# Antibody side chains at a helix and strand of aspartate kinase

The target is an aspartate kinase from Balneolaceae, possibly a single domain of it. Its site pairs a helix, spanning Asp20 to Asn32, with a strand from Leu37 to Lys41, and also takes in Met1, Ile3 and Leu51.

Target sequence: MEIIKIELGKLLKSVSESRDFCIDRLISSLINREGILDIKKSNLVTDKPQLTISFDPEIISEYQVKRMVQETANSLNQTFGHFQIRLNEFKDYGKLKAASAVLKNMKGVMNVLIVPTGSLFIEFNKYITQESILNEVIKNLNVLS

Starting antibody Fv: VH: QVQLQESGPGLVKPSETLSLTCTVSGFSVRKANVHWVRQAPGKGLEWLGVIFGGRIKEYNTPFTSRLTISVDTSKNQFSLKLSSVTAADTAVYYCARSYKNALDHWGQGTLVTVSS VL: EIVLTQSPDFQSVTPKEKVTITCRASQSVYKLLHWYQQKPDQSPKLLIKHASKLESGIPSRFSGSGSGTDFTLTINSLEAEDAATYYCQQMYEIPDTFGQGTKLEIK

Folding the sequences together gives this model.
Amino acid sequence: MEIIKIELGKLLKSVSESRDFCIDRLISSLINREGILDIKKSNLVTDKPQLTISFDPEIISEYQVKRMVQETANSLNQTFGHFQIRLNEFKDYGKLKAASAVLKNMKGVMNVLIVPTGSLFIEFNKYITQESILNEVIKNLNVLS
Amino acid sequence: QVQLQESGPGLVKPSETLSLTCTVSGFSVRKANVHWVRQAPGKGLEWLGVIFGGRIKEYNTPFTSRLTISVDTSKNQFSLKLSSVTAADTAVYYCARSYKNALDHWGQGTLVTVSS
Amino acid sequence: EIVLTQSPDFQSVTPKEKVTITCRASQSVYKLLHWYQQKPDQSPKLLIKHASKLESGIPSRFSGSGSGTDFTLTINSLEAEDAATYYCQQMYEIPDTFGQGTKLEIK
């Protein structure tokens, strides 16, 4: 058995938050691959979030694991976009909830949630929509101060 | 055929070190990830830590100063040592193997009582 | 750390009934959530892995669903032998964490 650690910020550079759903997609695409034994996310005290991958070198080499991780991460970065709106940009909590509800029902919007850093976090599929379209919808809702 | 079995003294005095051994068969300690989990009487399960492939260790935060997980490859055994024990450390202690991020095989557990 | 909250804490059920147990995570754990059964004086036994994958040798009356933060264990047509405590566990992020448990009893 061999073990590697990879810094998530070097893989998923479009996302600064630990709640990036592309982390979930990356793990899902890798955990069922032959030779991969365990994949764990860690964000222990002194370090940025890391992915710890254990694998059987008789089945898959370290080079192949790193290549597969990077290729998957590149595909995810190309497919999914992210942006945030600070909570204090909304007129009130009711307006924030209204905007969230509208966004959650739009085609191409994958996830909408409030993150601990004080923002409304939006994930979208770049092949279906784009940030400028979503921002225009939010402006038309008249929910921002 | 995969089996894990915990063993240890059963009774430990306060302030002393609790020492447990997990003897495994059906797999190599070098090719497996083994976790330690405990359960206080009438309580839920508490994760203590993991050793990956007999080499890399991660401990639950409250235990980082007191817990040591180790391996003896010649005996195909894992060990747990918990120093400076108190009555709060009374529990059934389990070792369990992970595969594809799930604990698929568990030992029978061994009760350790911390009492004067 | 990721807190898992199970519901209910306790349920008394009649054989042949459908039982649903929920587990809610404080943060997304994607599908790296597992269900264990623990009978009195026994070690936990893996039932469901990766939210929905039935472990080999587990009866098909057990099923799991969910992703992200909300997960469900379902027992279709409960058997008397299913009286146990059920735990969810996430293995997505260190430290690994368990739910507080759900105890099922037979009426």
């Amino acid at each position: 058995m061999e073990i590697i650690k990879i810094e998530l910020g070097k893989l998923l550079k479009s996302v600064s938050e630990s709640r990036d759903f592309c982390i979930d997609r990356l793990i899902s695409s890798l955990i069922n691959r032959e030779g991969i034994l365990d994949i764990k996310k860690s964000n222990l005290v002194t370090d940025k979030p890391q992915l710890t991958i254990s694998f059987d070198p008789e089945i898959i080499s370290e080079y192949q694991v790193k290549r597969m991780v990077q290729e998957t991460a590149n595909s995810l970065n190309q497919t999914f976009g992210h942006f945030q709106i600070r909570l204090n940009e909304f007129k009130d909590y009711g307006k924030l909830k209204a905007a969230s509800a509208v966004l959650k029902n739009m085609k191409g919007v994958m996830n909408v949630l409030i993150v601990p850093t004080g923002s409304l976090f939006i994930e979208f599929n770049k092949y279906i929509t784009q940030e400028s379209i979503l921002n225009e919808v939010i402006k038309n809702l008249n929910v921002l101060s | 055929q995969v089996q894990l079995q915990e063993s240890g003294p059963g009774l430990v005095k306060p302030s002393e070190t609790l020492s447990l051994t997990c003897t495994v068969s059906g797999f190599s300690v070098r090719k497996a990830n083994v976790h330690w989990v405990r359960q206080a009487p009438g309580k839920g399960l508490e994760w203590l830590g993991v050793i990956f492939g007999g080499r890399i260790k991660e401990y639950n935060t409250p235990f980082t100063s007191r817990l040591t997980i180790s391996v003896d490859t010649s005996k195909n055994q894992f060990s747990l040592k918990l120093s400076s024990v108190t009555a709060a450390d009374t529990a059934v202690y389990y070792c369990a193997r992970s595969y594809k991020n799930a604990l698929d095989h568990w030992g029978q557990g061994t009760l350790v009582t911390v009492s004067s | 750390e990721i807190v898992l909250t199970q519901s209910p804490d306790f349920q008394s059920v009649t054989p042949k009934e459908k039982v649903t147990i929920t587990c809610r995570a404080s943060q997304s754990v994607y599908k790296l959530l597992h269900w264990y059964q623990q009978k009195p004086d026994q070690s936990p036994k893996l039932l469901i892995k990766h939210a929905s994958k039935l472990e080999s040798g587990i009866p098909s009356r057990f099923s799991g669903s969910g992703s992200g933060t909300d997960f469900t264990l379902t027992i279709n047509s409960l058997e008397a032998e299913d009286a146990a405590t059920y735990y969810c566990q996430q293995m997505y992020e260190i430290p690994d964490t368990f739910g507080q448990g759900t105890k099922l009893e037979i009426k």

All structures and binding effects here are computed, not measured. Numbering is sequential along each chain, and residues marked heavy-chain or light-chain belong to the antibody. Each step alters the parent sequence, the best design so far, and its swaps carry forward only where stated.

## The target strand and its flanking loops

Step 1 swaps light-chain isoleucine 94 to alanine, and the modelled interface improves. Alanine keeps the backbone hydrogen bond with target Lys41 and still rests against target Ser42 and Leu44, suggesting that isoleucine's extra bulk is unnecessary. The swap enters the parent sequence.

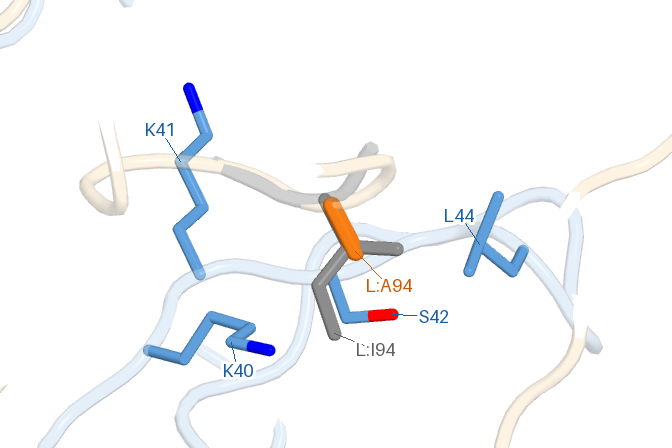
Light-chain isoleucine 94 to alanine, with the old side chain gray, the new one orange, and target Lys40, Lys41, Ser42 and Leu44 blue. Here and below, any dashes link polar atoms that lie close in one sampled model; some don't hold up in repeat predictions, and the text doesn't count them.

Step 2 combines heavy-chain glutamate 58 to tyrosine, light-chain serine 28 to histidine and light-chain alanine 94 to tyrosine. It ranks far worse, and the antibody cannot be placed reliably. Losing the glutamate's salt bridge to target Lys5, or crowding target Ser42 and Leu44 with a ring, could contribute.

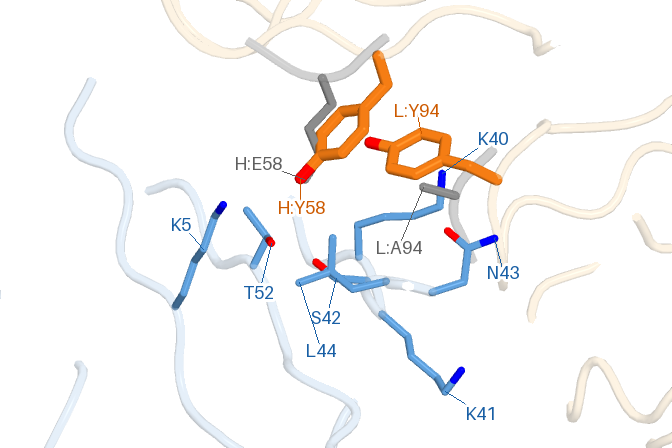
Light-chain alanine 94 to tyrosine and heavy-chain glutamate 58 to tyrosine, with target Lys5, Ser42 and Leu44.

Step 3 changes heavy-chain histidine 35 to aspartate, glutamate 58 to threonine and lysine 100 to tyrosine. Predicted affinity decreases sharply, with no dependable binding geometry. In the parent sequence, heavy-chain Lys100 hydrogen-bonds to the backbone of target Ile31, Arg33 and Ile36. An ammonium group suits such a cluster of carbonyls, and tyrosine probably cannot replace it, though the other swaps may also matter.

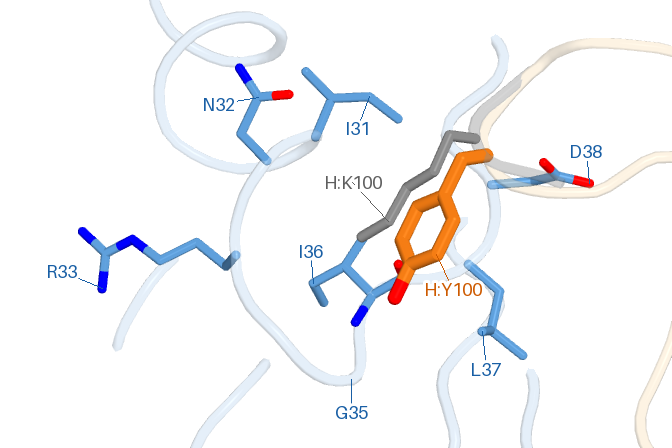
Heavy-chain lysine 100 to tyrosine, overlaid on the earlier pose beside target Ile31, Arg33 and Ile36.

Step 4 brings heavy-chain serine 98 to proline, light-chain lysine 53 to serine and light-chain tyrosine 92 to arginine. The variant ranks worse. Proline cannot make serine's hydrogen bond to target Asp38. Arginine forms a salt bridge with target Asp24, but gives up the ring's contact with target Ile27 and puts positive charge near target Lys41, plausibly a poor trade.

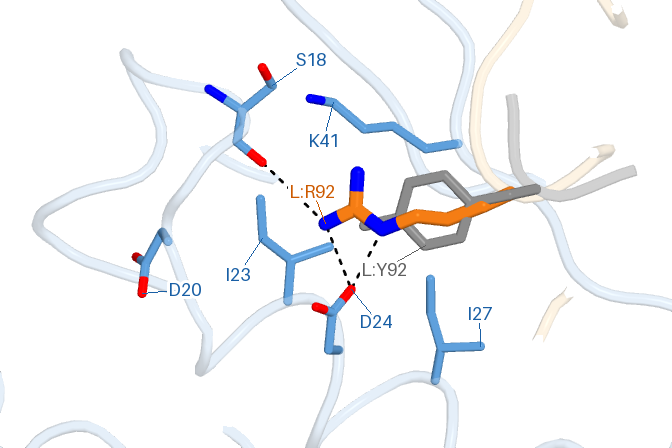
Light-chain tyrosine 92 to arginine, with target Asp24, Ile27 and Lys41.

Step 5 swaps heavy-chain asparagine 101 to histidine. By the model, the antibody is far less likely to bind. Asparagine hydrogen-bonds to the backbone of target Ile39, while its own backbone bonds to target Asp38. Histidine yields no trustworthy complex, which suggests a close requirement for the small amide.

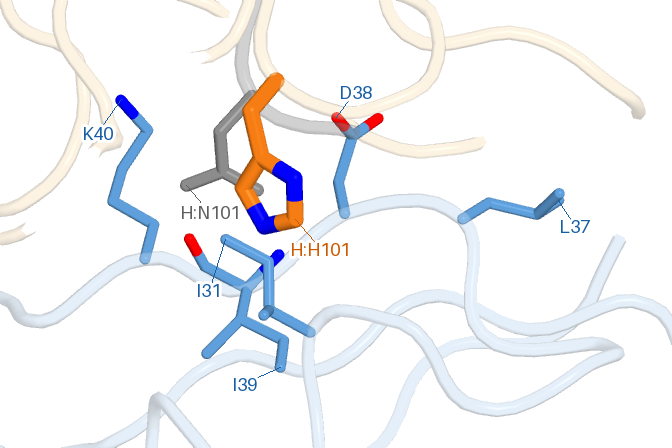
Heavy-chain asparagine 101 to histidine, with target Asp38, Ile39 and Lys40.

## The target helix and amino terminus

Step 6 joins heavy-chain lysine 31 to glycine with light-chain leucine 32 to isoleucine and methionine 91 to glycine. Predicted affinity increases, and all three carry forward. Light-chain Met91 only grazes the strand, whereas glycine there makes a backbone hydrogen bond to target Lys40, perhaps by allowing a closer approach. Removing the lysine costs a salt bridge to target Glu58, and the isoleucine, like leucine, just brushes target Ile27. No single swap can take the credit.

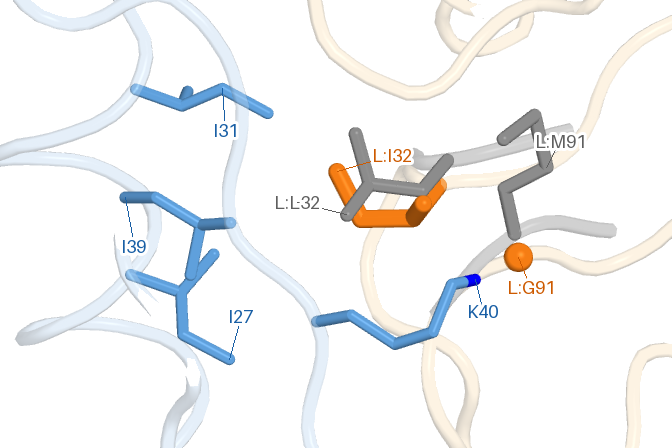
Light-chain methionine 91 to glycine and leucine 32 to isoleucine, with target Ile27, Ile31, Ile39 and Lys40.

In step 7, heavy-chain asparagine 33 to isoleucine accompanies light-chain serine 28 to glycine and isoleucine 32 to tyrosine. The modelled interface deteriorates greatly. Asparagine's hydrogen bonds to target Asp38 and Ser54 disappear, as does serine's to target Asp24. Tyrosine adds bonds to target Asp24 and Ser28, but these may not offset a hydrophobic group against the charged target Asp38.

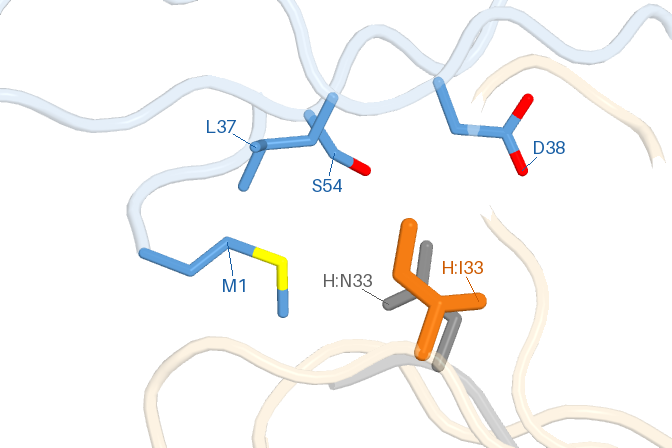
Heavy-chain asparagine 33 to isoleucine, with target Met1, Asp38 and Ser54.

Step 8 makes heavy-chain glycine 31 to lysine, heavy-chain phenylalanine 52 to glutamate and light-chain tyrosine 30 to serine. The ranking is about level, so the parent sequence stays. Phenylalanine's packing against target Ile3, Lys40 and Thr52 fades, while serine preserves tyrosine's hydrogen bond to target Ser28. Neither ring seems essential in this combination.

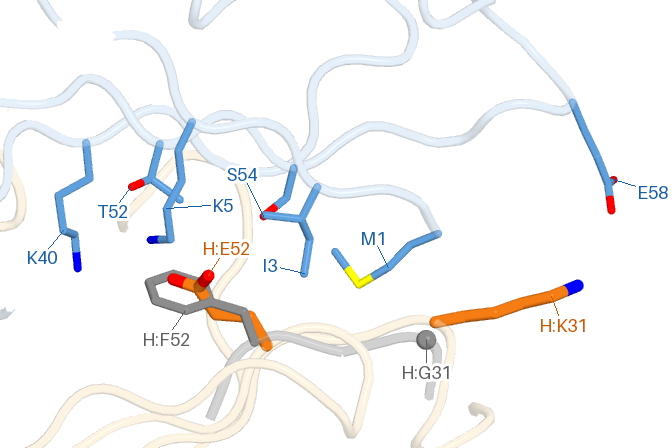
Heavy-chain phenylalanine 52 to glutamate and glycine 31 to lysine, with target Met1, Ile3, Lys5 and Thr52.

Step 9 combines heavy-chain glycine 31 to tryptophan, heavy-chain asparagine 101 to lysine and light-chain glycine 91 to glutamate. It ranks far worse and has no reliable placement. Long, charged side chains replace compact residues bonded to target Asp38, Ile39 and Lys40, and may not fit along the strand.

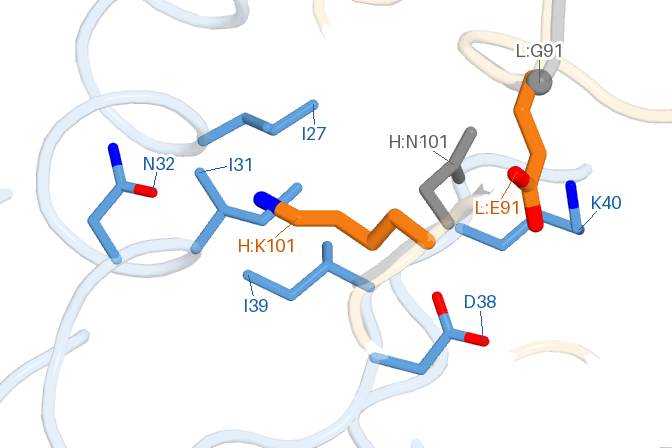
Heavy-chain asparagine 101 to lysine and light-chain glycine 91 to glutamate, overlaid on the earlier pose near target Asp38, Ile39 and Lys40.

## The rim around heavy-chain CDR2

Step 10 swaps heavy-chain arginine 30 to histidine, isoleucine 56 to leucine and tyrosine 59 to phenylalanine. Predicted affinity decreases. Leucine retains isoleucine's contact with target Lys5 but loses target Ile3, so side-chain branching may matter. The other two positions remain marginal to the interface.

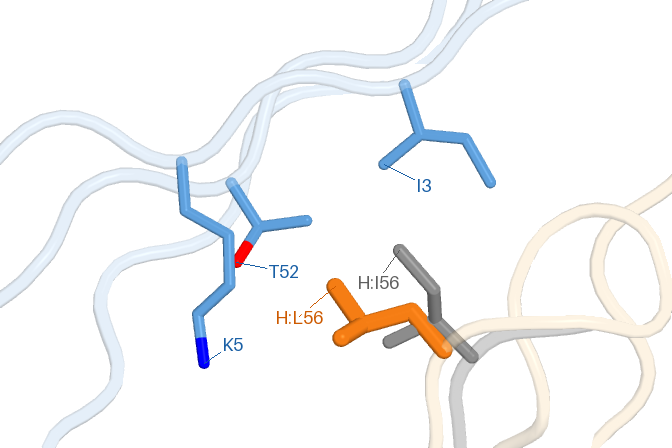
Heavy-chain isoleucine 56 to leucine, with target Ile3, Lys5 and Thr52.

Step 11, heavy-chain tyrosine 59 to asparagine alone, ranks worse. Either residue scarcely reaches target Leu44, so local contacts do not explain the result. Across the interface, light-chain Ser28 and Tyr30 lose hydrogen bonds to the target helix, possibly an indirect effect.

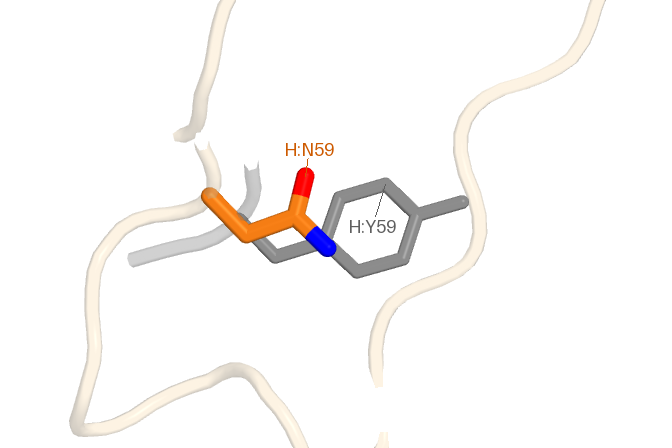
Heavy-chain tyrosine 59 to asparagine, with no target residue near enough to draw.

## The CDR3 loops along target Leu37 to Lys41

Step 12 brings heavy-chain phenylalanine 52 to methionine with light-chain tyrosine 92 to leucine and glutamate 93 to serine. The model finds this variant more likely to bind, and it becomes the parent sequence. The antibody shifts: leucine lies against target Lys40 and Lys41, leaving tyrosine's contacts with target Asp24 and Ile27 behind. Methionine makes little contact, and serine drops the salt bridge to target Lys41. Heavy-chain Lys100 and Asn101 gain packing against target Ile31 and Asp38 respectively, which may outweigh the losses.

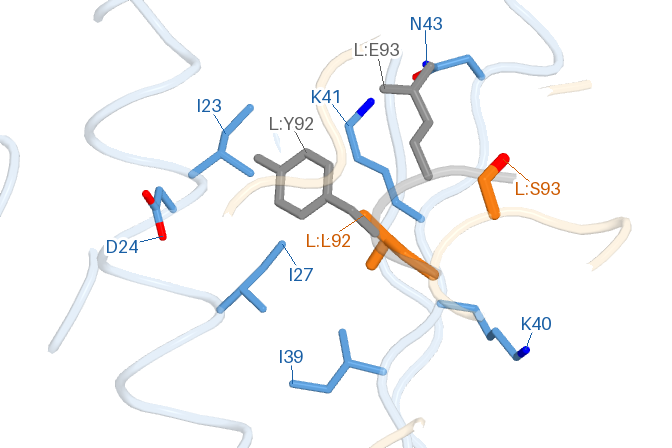
Light-chain tyrosine 92 to leucine and glutamate 93 to serine, with target Asp24, Ile27, Lys40 and Lys41.

Step 13 makes heavy-chain arginine 30 to valine, heavy-chain asparagine 101 to phenylalanine and light-chain glycine 91 to glutamate. Predicted affinity decreases steeply, and no convincing complex emerges. Phenylalanine's ring cannot hydrogen-bond to the backbone of target Ile39, and glutamate may crowd the strand.

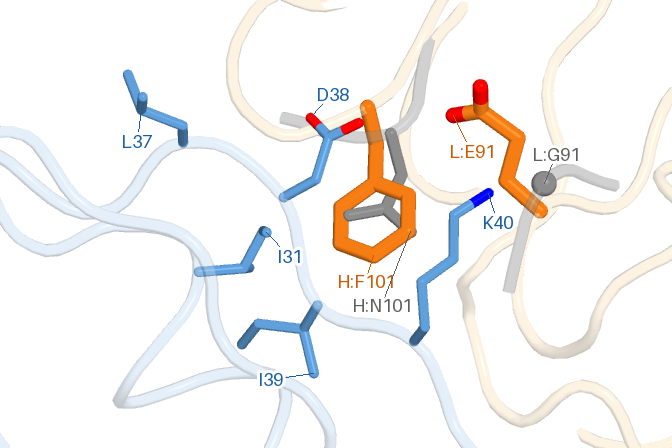
Heavy-chain asparagine 101 to phenylalanine and light-chain glycine 91 to glutamate, overlaid on the earlier pose near target Asp38, Ile39 and Lys40.

Step 14 changes heavy-chain methionine 52 to phenylalanine, light-chain isoleucine 32 to leucine and light-chain serine 93 to glutamate. Predicted affinity is essentially unchanged, and the parent sequence stands. Phenylalanine meets target Lys40, leucine keeps the contact with target Ile27, and glutamate pairs with target Lys41. Heavy-chain Asn33 and Ser98 lose hydrogen bonds to target Asp38, perhaps cancelling the gains.

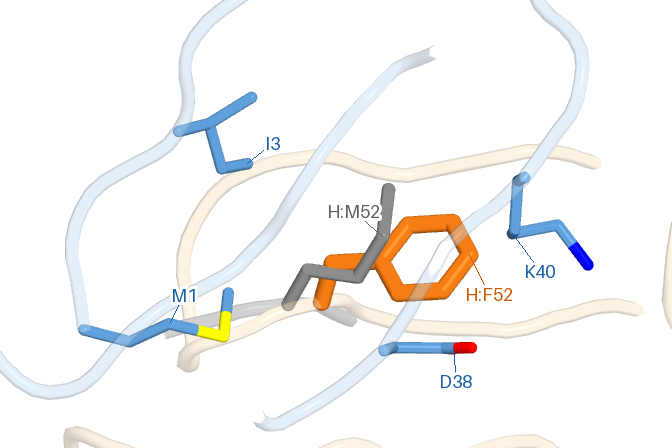
Heavy-chain methionine 52 to phenylalanine, with target Met1, Ile3, Asp38 and Lys40.

With heavy-chain tyrosine 99 to isoleucine, heavy-chain asparagine 101 to aspartate and light-chain aspartate 96 to asparagine, step 15 ranks far worse. Its binding geometry is uncertain. The swaps remove a ring from target Leu37, place an acid beside target Asp38 and neutralize a salt-bridge partner of target Lys40. Any of these could hurt.

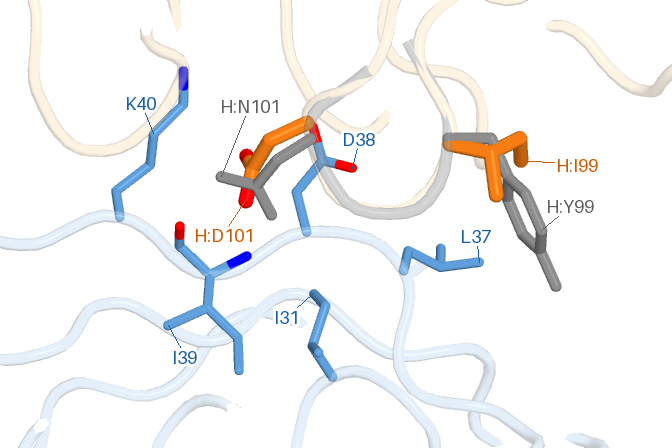
Heavy-chain asparagine 101 to aspartate and tyrosine 99 to isoleucine, overlaid on the earlier pose near target Leu37, Asp38 and Ile39.

Step 16 swaps light-chain isoleucine 32 to leucine, leucine 92 to phenylalanine and serine 93 to glutamate. The modelled interface improves, and all three are kept. Phenylalanine retains the contacts with target Lys40 and Lys41 and also reaches the hydrophobic target Leu51. Glutamate restores the salt bridge to target Lys41, and target Ile27 stays covered. Since the other two swaps also appear in the neutral step 14, the ring is the likeliest contributor, though it is not tested alone.

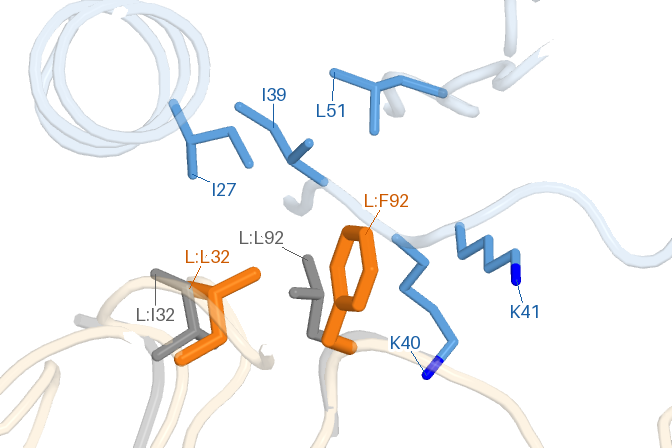
Light-chain leucine 92 to phenylalanine and isoleucine 32 to leucine, with target Ile27, Lys40, Lys41 and Leu51.

Step 17 combines heavy-chain glycine 31 to valine, heavy-chain glutamate 58 to lysine and light-chain phenylalanine 92 to aspartate. Binding becomes far less likely by the model, which settles on no clear arrangement. Aspartate probably suits the ring's place against target Leu51 poorly, and lysine may forfeit glutamate's hydrogen bond to target Asn43.

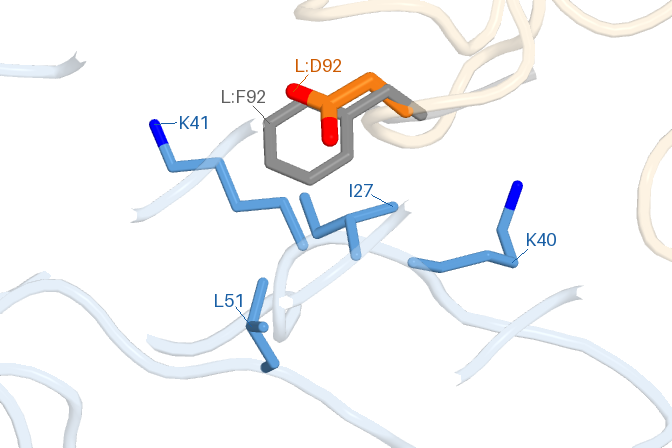
Light-chain phenylalanine 92 to aspartate, overlaid on the earlier pose near target Lys40, Lys41 and Leu51.

## The whole interface

The best design comes from step 16 and ranks far better than the start, with a confidently predicted interface. It differs from the start by heavy-chain Gly31 and Met52 and light-chain Gly91, Phe92 and Ala94.

Final sequence: VH: QVQLQESGPGLVKPSETLSLTCTVSGFSVRGANVHWVRQAPGKGLEWLGVIMGGRIKEYNTPFTSRLTISVDTSKNQFSLKLSSVTAADTAVYYCARSYKNALDHWGQGTLVTVSS VL: EIVLTQSPDFQSVTPKEKVTITCRASQSVYKLLHWYQQKPDQSPKLLIKHASKLESGIPSRFSGSGSGTDFTLTINSLEAEDAATYYCQQGFEAPDTFGQGTKLEIK

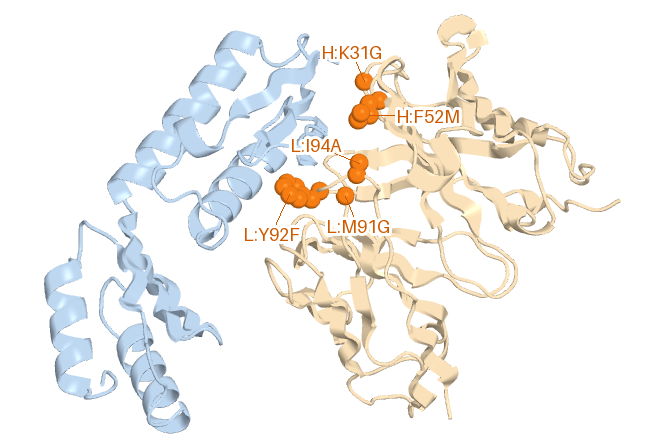
The final complex, with the target pale blue, the antibody pale orange and side chains that differ from the start as orange spheres.

The predictions favor a polar grip on the target backbone: heavy-chain Lys100 at target Ile31, Arg33 and Ile36, and the small amide of heavy-chain Asn101 at target Ile39. They also favor partners for the strand's charges, with heavy-chain Asn33 hydrogen-bonding to target Asp38 and light-chain Asp96 and Glu93 pairing with target Lys40 and Lys41, although the Lys41 bridge appears dispensable.

Around this core, the preferred design has a hydrophobic ring at light-chain position 92 and small residues at light-chain positions 91 and 94. Heavy-chain Ile56 and Tyr99 cover target Ile3 and Leu37, while light-chain Leu32 covers target Ile27.

The clearest thing to avoid is replacing heavy-chain Asn101, since every variant doing so ranks far worse. Asparagine at heavy-chain position 59 is also disfavored. On the weaker evidence of combined swaps, the predictions argue against losing heavy-chain Lys100, a hydrophobic residue at heavy-chain position 33, and charge at light-chain position 91 or 92.